# Reading a minibinder's interface with an MPN domain-containing protein

The target is a bacterial MPN domain-containing protein, or possibly one domain of it. The site considered here lies mostly on helices, with a small contribution from loop residues.

Target sequence: MRIQRAESPARLNGHEAARRFFAQCLSEPGASTQERLWVAHLDQEARCMQLSSHDGGVGEVEMPVRDIIRDAARLGSAGVVLAHNHPSGDARPSEADCRATRRLALAAEAIDLMVVDHLIFGDSDCTSLRRMGLL

Starting minibinder, 84 residues: SRERVYARRTPAEQPEDRKLERILGAVRWLVQDPVDADRRAGAGDPWVRELVRLADLATAAHEKGDLRSTAAYLKETILLLGAR

Structure prediction before any mutation:
């Protein structure tokens, strides 16, 4: 069972809030040794209801579309924020990252689930597909 | 003209039609994975059959220019995909 830190659920209501939230995930020992995709499910006030993770990131492992949709339906998610790291240290999105994210975003619109953003973490920087106009 | 390929509906007046067309494409692409897996297994899974039925209904509604039905069938398809 995935449990959000309880008394003050993180609120991901902007790029900087989302960046800080996922930066904590990356600060765990060993968290940046391979590509990993995190999915934060948000309610309508942008509070994180659940955080899940998937090994292999976007480029090596399929976007976990069915898992994301299943969890969103169970939770009543209004949106999701995606994040993954590039162990290479380069935060630039690949073409595969963009394509997988846009397909998920389009499919999610069918159930009024917003893919709010996809953040990519390198060694010292973080890029946002939304802010780059790629989403 | 090429726009007249879809003359049986009113595509030029509704930007939502082009958006639903893109959503439909994404949804059908996602449905293909379980369809291929079911075919390889020879299972005849009722869940897969229903996915195909709903996706086909969405496509047919879109071809008729029925945007409300298109959106409804797409929603049902995605929810069913996530239910397994």
């Amino acid at each position: 069972m995935r449990i959000q830190r309880a008394e003050s659920p993180a609120r991901l209501n902007g790029h900087e809030a989302a960046r800080r939230f996922f930066a904590q995930c990356l600060s765990e020992p060993g968290a940046s040794t391979q590509e990993r995709l995190w999915v934060a499910h948000l309610d309508q006030e942008a509070r994180c209801m659940q955080l899940s993770s998937h090994d292999g990131g976007v480029g090596e492992v399929e976007m976990p579309v069915r898992d994301i949709i299943r969890d969103a339906a169970r939770l009543g998610s209004a949106g999701v924020v995606l994040a993954h790291n590039h162990p290479s240290g380069d935060a630039r999105p690949s073409e595969a990252d963009c394509r997988a994210t846009r397909r998920l975003a389009l499919a999610a619109e069918a159930i009024d689930l917003m893919v709010v953003d996809h953040l990519i973490f390198g060694d010292s920087d973080c890029t946002s597909l939304r802010r780059m106009g790629l989403l | 003209s090429r726009e007249r390929v879809y003359a049986r509906r009113t595509p030029a007046e509704q930007p939502e039609d082009r958006k639903l067309e893109r959503i439909l494409g994404a949804v059908r692409w996602l449905v293909q994975d379980p369809v291929d897996a079911d075919r390889r297994a020879g299972a005849g899974d009722p869940w897969v059959r229903e996915l195909v039925r709903l996706a086909d209904l969405a496509t047919a509604a879109h071809e008729k220019g029925d945007l409300r039905s298109t959106a409804a069938y797409l929603k049902e398809t995605i929810l069913l995909l996530g239910a397994r």

All structures and binding outcomes here are computed predictions, and none has been checked by experiment. Each round makes one mutation in the binder and compares the variant with the best design so far.

## The binder's helices and their flanking loops

Q: Round 1. Give a verdict on p.Arg84Glu: is predicted binding tighter, looser or the same?

A: About the same. The starting design has no reliable placement on the target. In the variant, Glu84 at the binder's C-terminus rests against target Arg66. Their opposite charges look compatible, but no clear advantage follows, and the starting design stays.

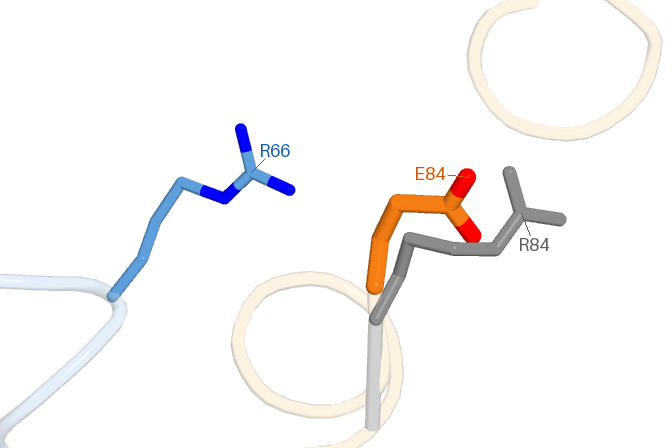
Close-up of p.Arg84Glu, with the old side chain in gray, the new one in orange and target Arg66 in blue. The close-ups each come from a single predicted structure, whose polar contacts are dashed; the text counts only contacts that most of the models share.

Q: Round 2. Is the p.Ile23Trp variant expected to bind less or more avidly than the best design so far?

A: Less avidly, by prediction. The mutation puts a bulky aromatic ring in the binder's first helix. Neither version is placed with confidence, so contacts cannot explain the decline. Ile23 stays.

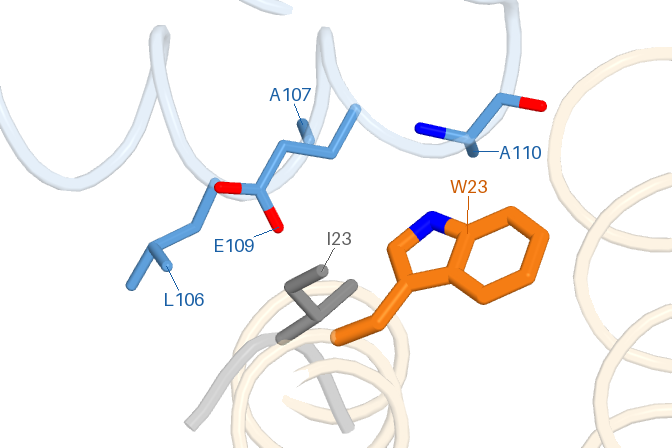
The p.Ile23Trp mutation with target Leu106, Ala107, Glu109 and Ala110.

Q: Round 3. Does p.Lys75Leu reduce predicted binding to the target?

A: Yes, it reduces it. A charged side chain in the binder's third helix becomes hydrophobic, but without a dependable pose before or after, the cause is unclear. The mutation is dropped.

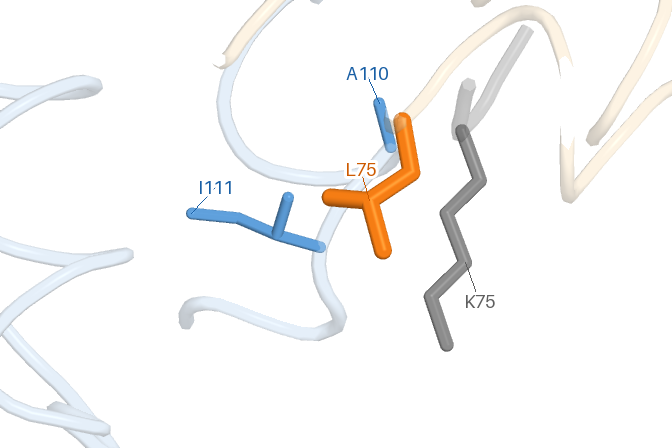
The p.Lys75Leu mutation with target Ala110 and Ile111.

Q: Round 4. What happens to modelled binding if we go with p.Asp33Glu?

A: It improves. The binder now has a defined pose, although its Glu33, in the first helix, makes no lasting contact with the target. Glutamate keeps the charge and generally suits a helix better than aspartate, so the benefit may come through the binder's own fold. This variant becomes the best design so far.

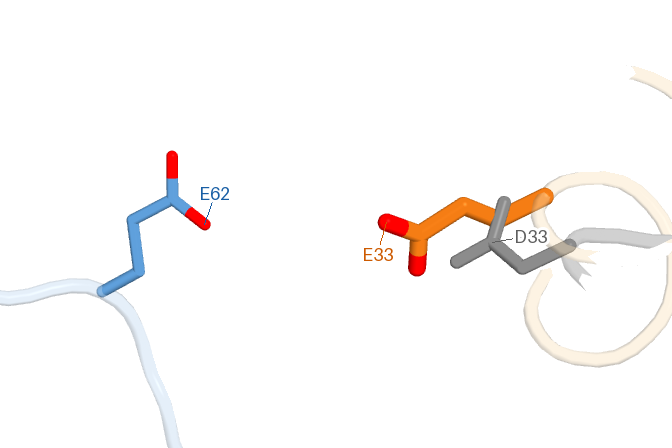
The p.Asp33Glu mutation with target Glu62.

Q: Round 5. Give a verdict on p.Arg8Gly: tighter, looser or the same in the model?

A: About the same. Neither arginine nor glycine at this binder loop position engages the target consistently, which may be why losing the side chain matters little. Arg8 stays.

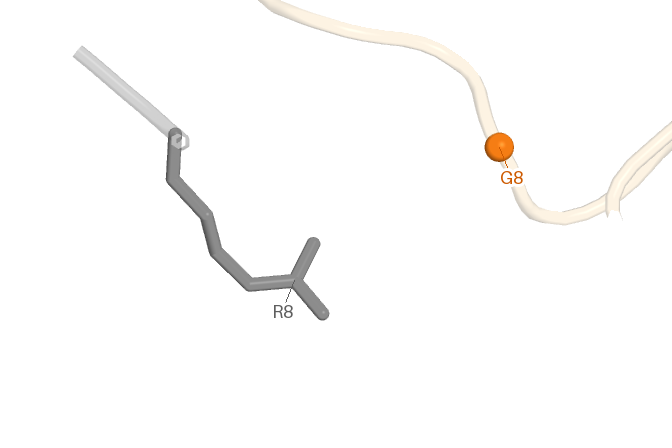
The p.Arg8Gly mutation, with the old binder laid onto the new pose and no target residue close enough to draw.

## Around target Arg66 and Ile69

Q: Round 6. Is p.Trp47Gln predicted to make the binder hold the target less or more avidly?

A: Less avidly. Trp47, in the binder's second helix, lies against target Arg66, whereas the glutamine variant has no trustworthy pose. A broad indole ring is a good partner for an arginine side chain, and the smaller, polar glutamine probably cannot replace that surface. Trp47 is kept.

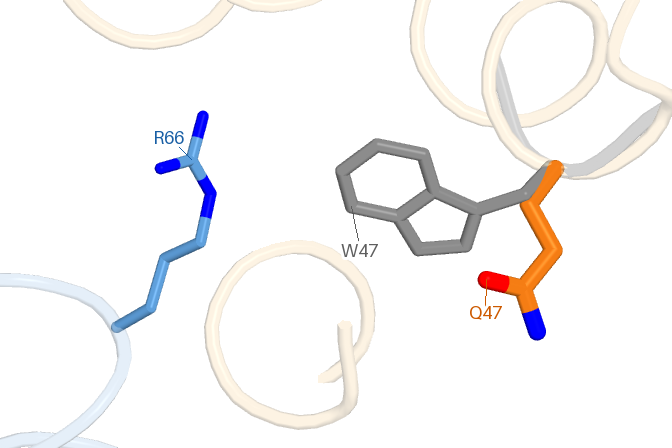
The p.Trp47Gln mutation with target Arg66.

Q: Round 7. Does p.Gly82Trp reduce computed binding?

A: Yes, it reduces it sharply. Gly82, in the binder's third helix, only grazes target Arg66, Ile69 and Arg70. With tryptophan, the placement becomes uncertain. Since glycine has no side chain, even light contact suggests that the backbone runs close to the target, leaving little room for a ring. Gly82 stays.

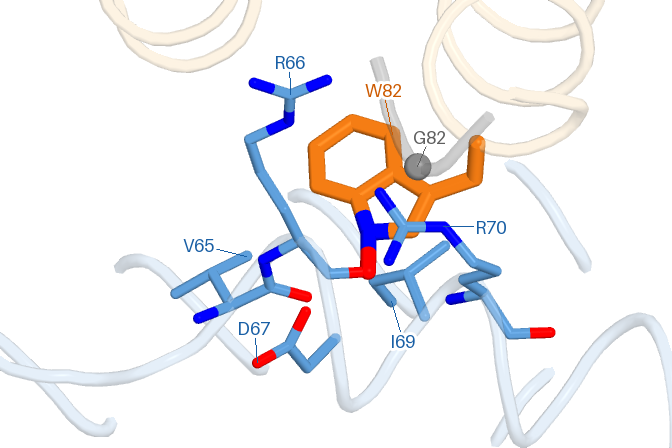
The p.Gly82Trp mutation with target Val65, Arg66, Asp67, Ile69 and Arg70.

Q: Round 8. What happens to predicted binding with p.Ile78Trp?

A: It gets much weaker. Binder Ile78, also in the third helix, sits against a hydrophobic patch formed by target Ile69, Ala107, Ala110 and Ile111. The variant cannot be placed reliably. Tryptophan is hydrophobic too, so its size and shape are the likely problem, and it is not carried forward.

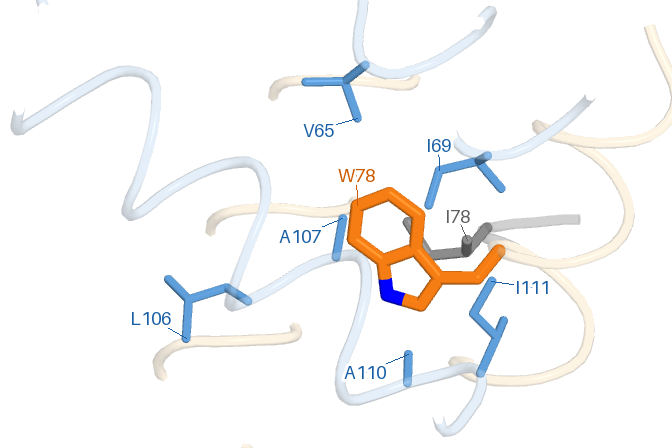
The p.Ile78Trp mutation with target Val65, Ile69, Leu106, Ala107, Ala110 and Ile111.

## The first helix and the loop before it

Q: Round 9. Give a verdict on p.Ile23Val: tighter, looser or the same predicted binding?

A: Looser. Like isoleucine, valine touches target Leu106 and Glu109, and binder Lys19 gains a contact with target Glu109, so no lost partner explains the result. Valine is one carbon smaller and may fill the space less well. As tryptophan also fares worse, an intermediate size may suit this position. Ile23 stays.

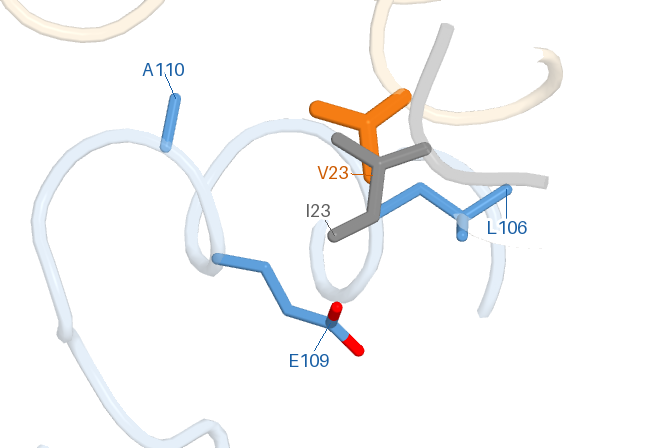
The p.Ile23Val mutation with target Leu106, Glu109 and Ala110.

Q: Round 10. Would you expect the p.Gln14Arg variant to bind less or more avidly than the best design so far?

A: About equally avidly, in the model. This binder loop position has no persistent target contact with either side chain, so the added charge apparently finds no partner. The mutation is set aside.

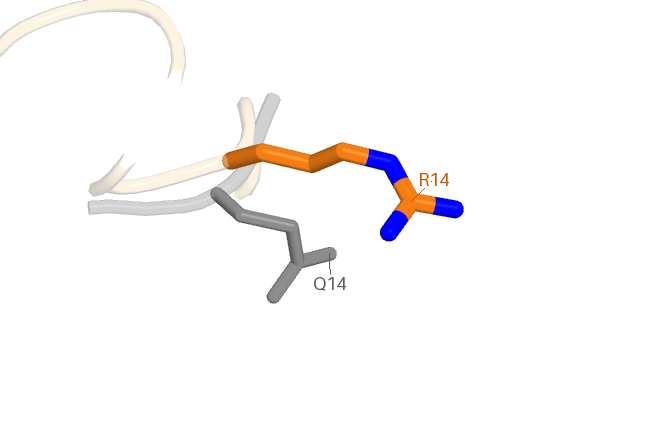
The p.Gln14Arg mutation, with no target residue near enough to draw.

Q: Round 11. Does p.Arg9Met reduce predicted binding?

A: No, it increases it greatly. Binder Arg9 has no stable hold on the target, while Met9 nestles against target Leu42, Ala46, Ala78 and Val116. A flexible, uncharged side chain plausibly suits this nonpolar surface better than a charged one.

The pose also shifts. Binder Arg2 meets target Arg130, binder Glu3 forms a salt bridge with target Arg131, and binder Val5 touches target Val116, so the gain may be spread along this end of the chain. The mutation joins p.Asp33Glu in the best design so far.

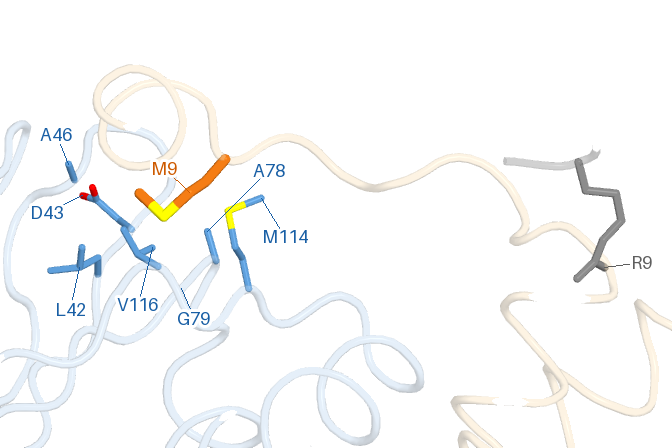
The p.Arg9Met mutation, with the old binder laid onto the new pose, among target residues including Leu42, Ala46, Ala78 and Val116.

Q: Round 12. What happens to modelled binding if we go with p.Leu30Asn?

A: It gets far weaker. Leu30, in the binder's first helix, leans on target Val65 and Arg103, and the asparagine variant lacks a convincing pose. Leucine can cover both a valine and the nonpolar stem of an arginine. Asparagine is polar and less favorable in helices, so both packing and fold may suffer. Leu30 is kept.

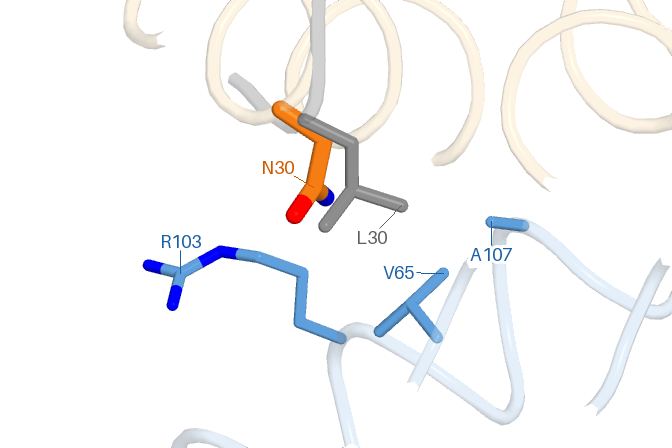
The p.Leu30Asn variant laid onto the earlier design's pose, with target Val65, Arg103 and Ala107.

## The face of the third helix

Q: Round 13. Give a verdict on p.Ile78Val: is computed binding tighter, looser or the same?

A: Much tighter. In the best design so far, binder Ile78 now contacts only target Ile69 and Ile111. Val78 keeps both and also reaches target Ala107 and Ala110. Together with the tryptophan result, this suggests a shallow patch where a compact hydrophobic side chain lets the helix settle closer. The mutation is carried forward.

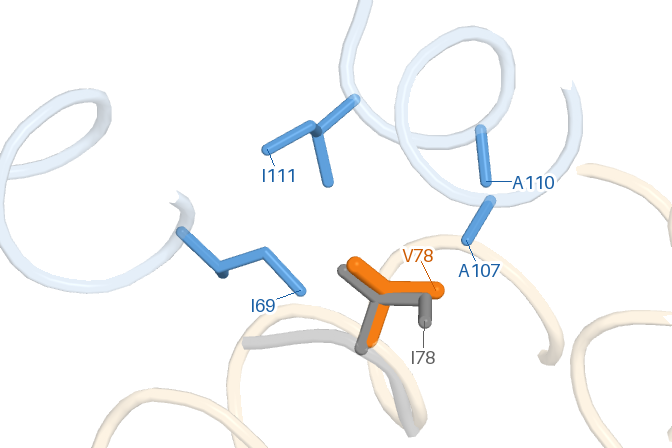
The p.Ile78Val mutation with target Ile69, Ala107, Ala110 and Ile111.

Q: Round 14. Is the p.Gly82Glu variant predicted to bind less or more avidly?

A: Far less avidly. Binder Gly82 still brushes target Arg66, Ile69 and Arg70, and with glutamate no reliable pose emerges. The nearby arginines might seem to invite an acid, but glutamate and tryptophan both fare badly despite their different chemistry, which points to a lack of room. Gly82 stays.

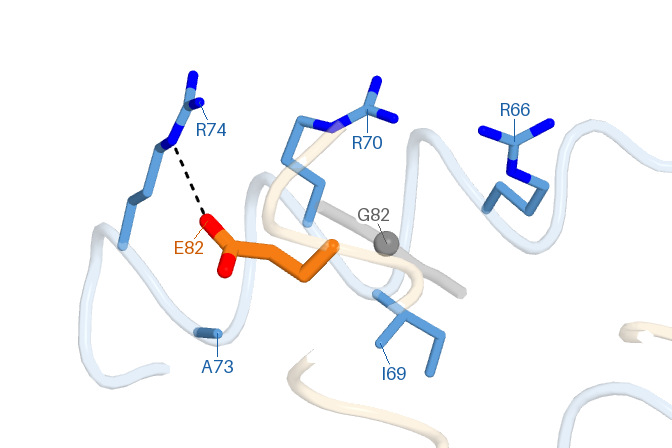
The p.Gly82Glu mutation with target Arg66, Ile69, Arg70, Ala73 and Arg74.

## The N-terminal loop and the edge of the first helix

Q: Round 15. Does p.Tyr6Arg reduce binding in the model?

A: Yes, it reduces it. Binder Tyr6 lies among target Asn13, Gly14, His15, Ala18, Val116 and Asp117, and forms a hydrogen bond with that aspartate. With arginine, the pose shifts and this loop position keeps no regular target contact. Losing the ring's interactions is a plausible cause, and Tyr6 stays.

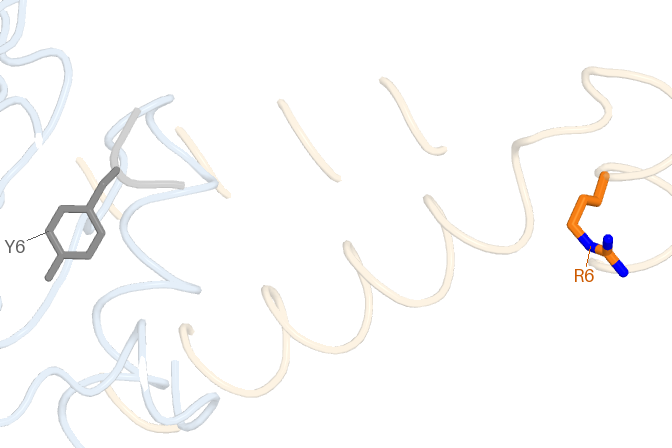
The p.Tyr6Arg mutation, with the old binder laid onto the new pose and no target residue within drawing range.

Q: Round 16. What happens to predicted binding with p.Arg22Asn?

A: Nothing really; it is roughly unchanged. Both side chains touch target Leu106 from the binder's first helix, so this contact seems to need neither arginine's length nor its charge. Arg22 remains.

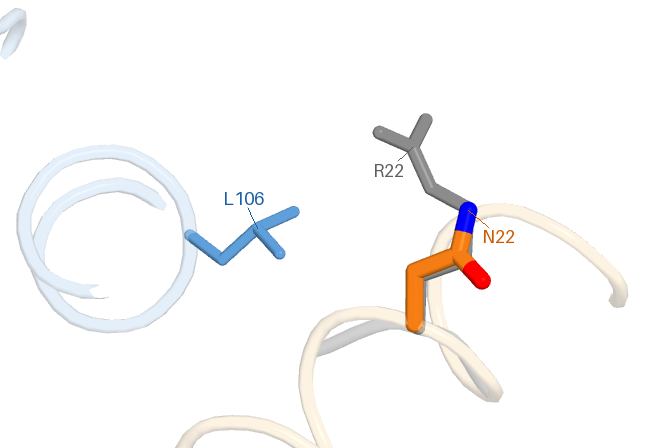
The p.Arg22Asn mutation with target Leu106.

Q: Round 17. Give a verdict on p.Lys19Arg: tighter, looser or the same modelled binding?

A: Tighter. Lys19, in the binder's first helix, forms a salt bridge with target Glu109, and Arg19 preserves it. Arginine's flat guanidinium group may pair with the carboxylate in a better geometry. Binder Met9 also gains a contact with target Met114, so part of the benefit could be indirect. The mutation is carried forward.

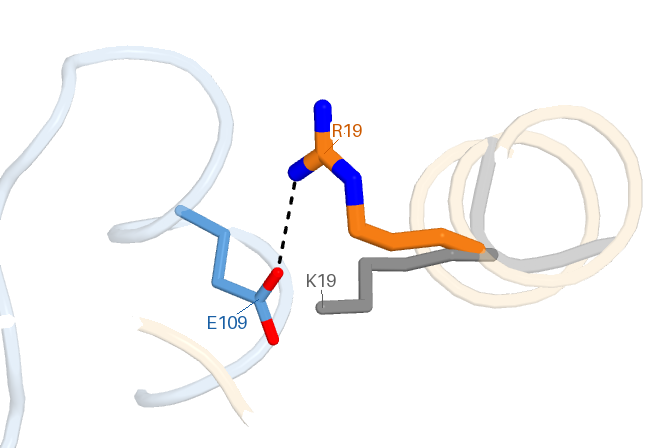
The p.Lys19Arg mutation with target Glu109.

Q: Round 18. Is the p.Tyr6Phe variant expected to bind less or more avidly than the best design so far?

A: Less avidly, by prediction. In this design, binder Tyr6 merely skims target Val116, while Phe6 rests against target Gln44, Ala78, Gly79 and Val116. Removing the hydroxyl thus gives broader contact but a poorer result, which the contacts do not explain. Tyr6 is kept.

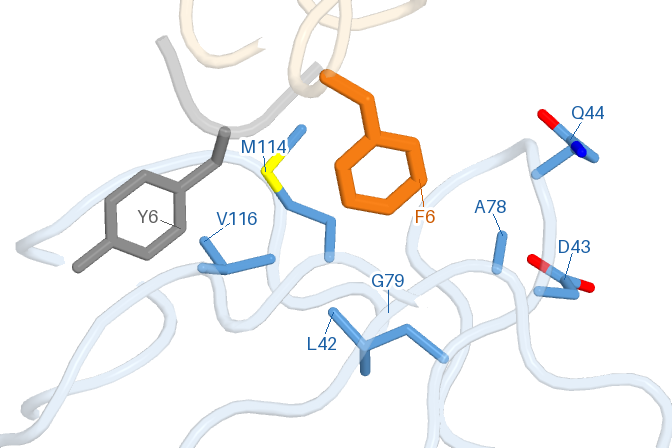
The p.Tyr6Phe mutation, with the old binder laid onto the new pose, among target residues including Gln44, Ala78, Gly79 and Val116.

Q: Round 19. Does p.Trp29Glu reduce predicted binding?

A: No, binding roughly holds. Trp29, in the binder's first helix, lies along target Arg103. Glu29 keeps that contact and adds a salt bridge, so charge pairing may offset the lost aromatic surface. With no clear gain, Trp29 stays.

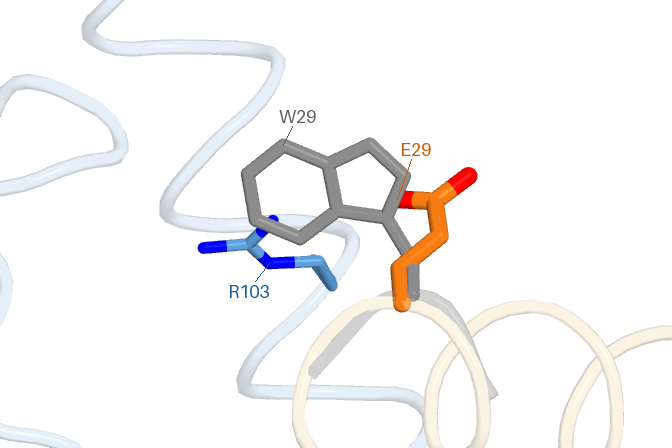
The p.Trp29Glu mutation with target Arg103.

## The interface as a whole

The best design overall carries p.Arg9Met, p.Lys19Arg, p.Asp33Glu and p.Ile78Val. It is predicted to bind far better than the starting design, and its interface is modelled with confidence.

Final sequence: SRERVYARMTPAEQPEDRRLERILGAVRWLVQEPVDADRRAGAGDPWVRELVRLADLATAAHEKGDLRSTAAYLKETVLLLGAR

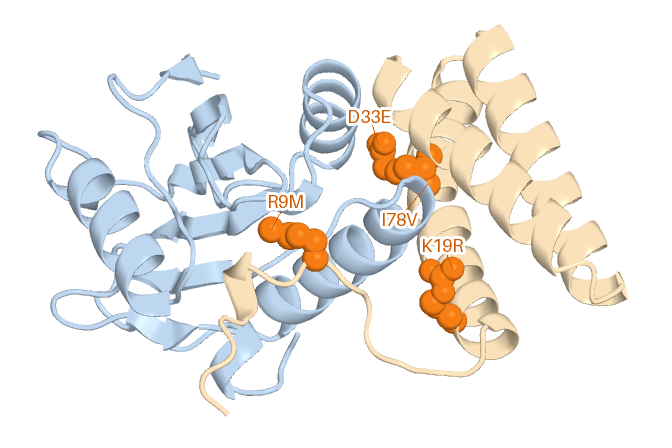
The whole final complex, with the target in pale blue, the binder in pale orange and the side chains that differ from the start as orange spheres.

The predictions favor hydrophobic side chains closely matched in size to the target's helical surface. On the binder's third helix, compact Val78 fits against target Ile69, Ala107, Ala110 and Ile111. Binder Leu79 and Leu81, neither varied here, touch target Ile111 and Arg66 respectively. On the first helix, binder Ile23 and Ala26 cover target Leu106, and binder Leu30 covers target Val65. From the loop, binder Met9 extends the nonpolar contact to target Met114 and Val116.

For the target's charged residues, the predictions favor binder Arg19 opposite target Glu109 and the ring of binder Trp47 against target Arg66. Target Arg103 accepts tryptophan or glutamate at binder position 29, and binder positions 8, 14 and 22 tolerate the substitutions tried. Binder Glu33 and Tyr6 are preferred too, although the final contacts do not show why.

The changes to avoid, according to the predictions, are tryptophan at binder positions 23 or 78, valine at 23, leucine at 75, and polar amides in place of binder Leu30 or Trp47. Binder position 82 is best left as glycine, even with the target's arginines close by.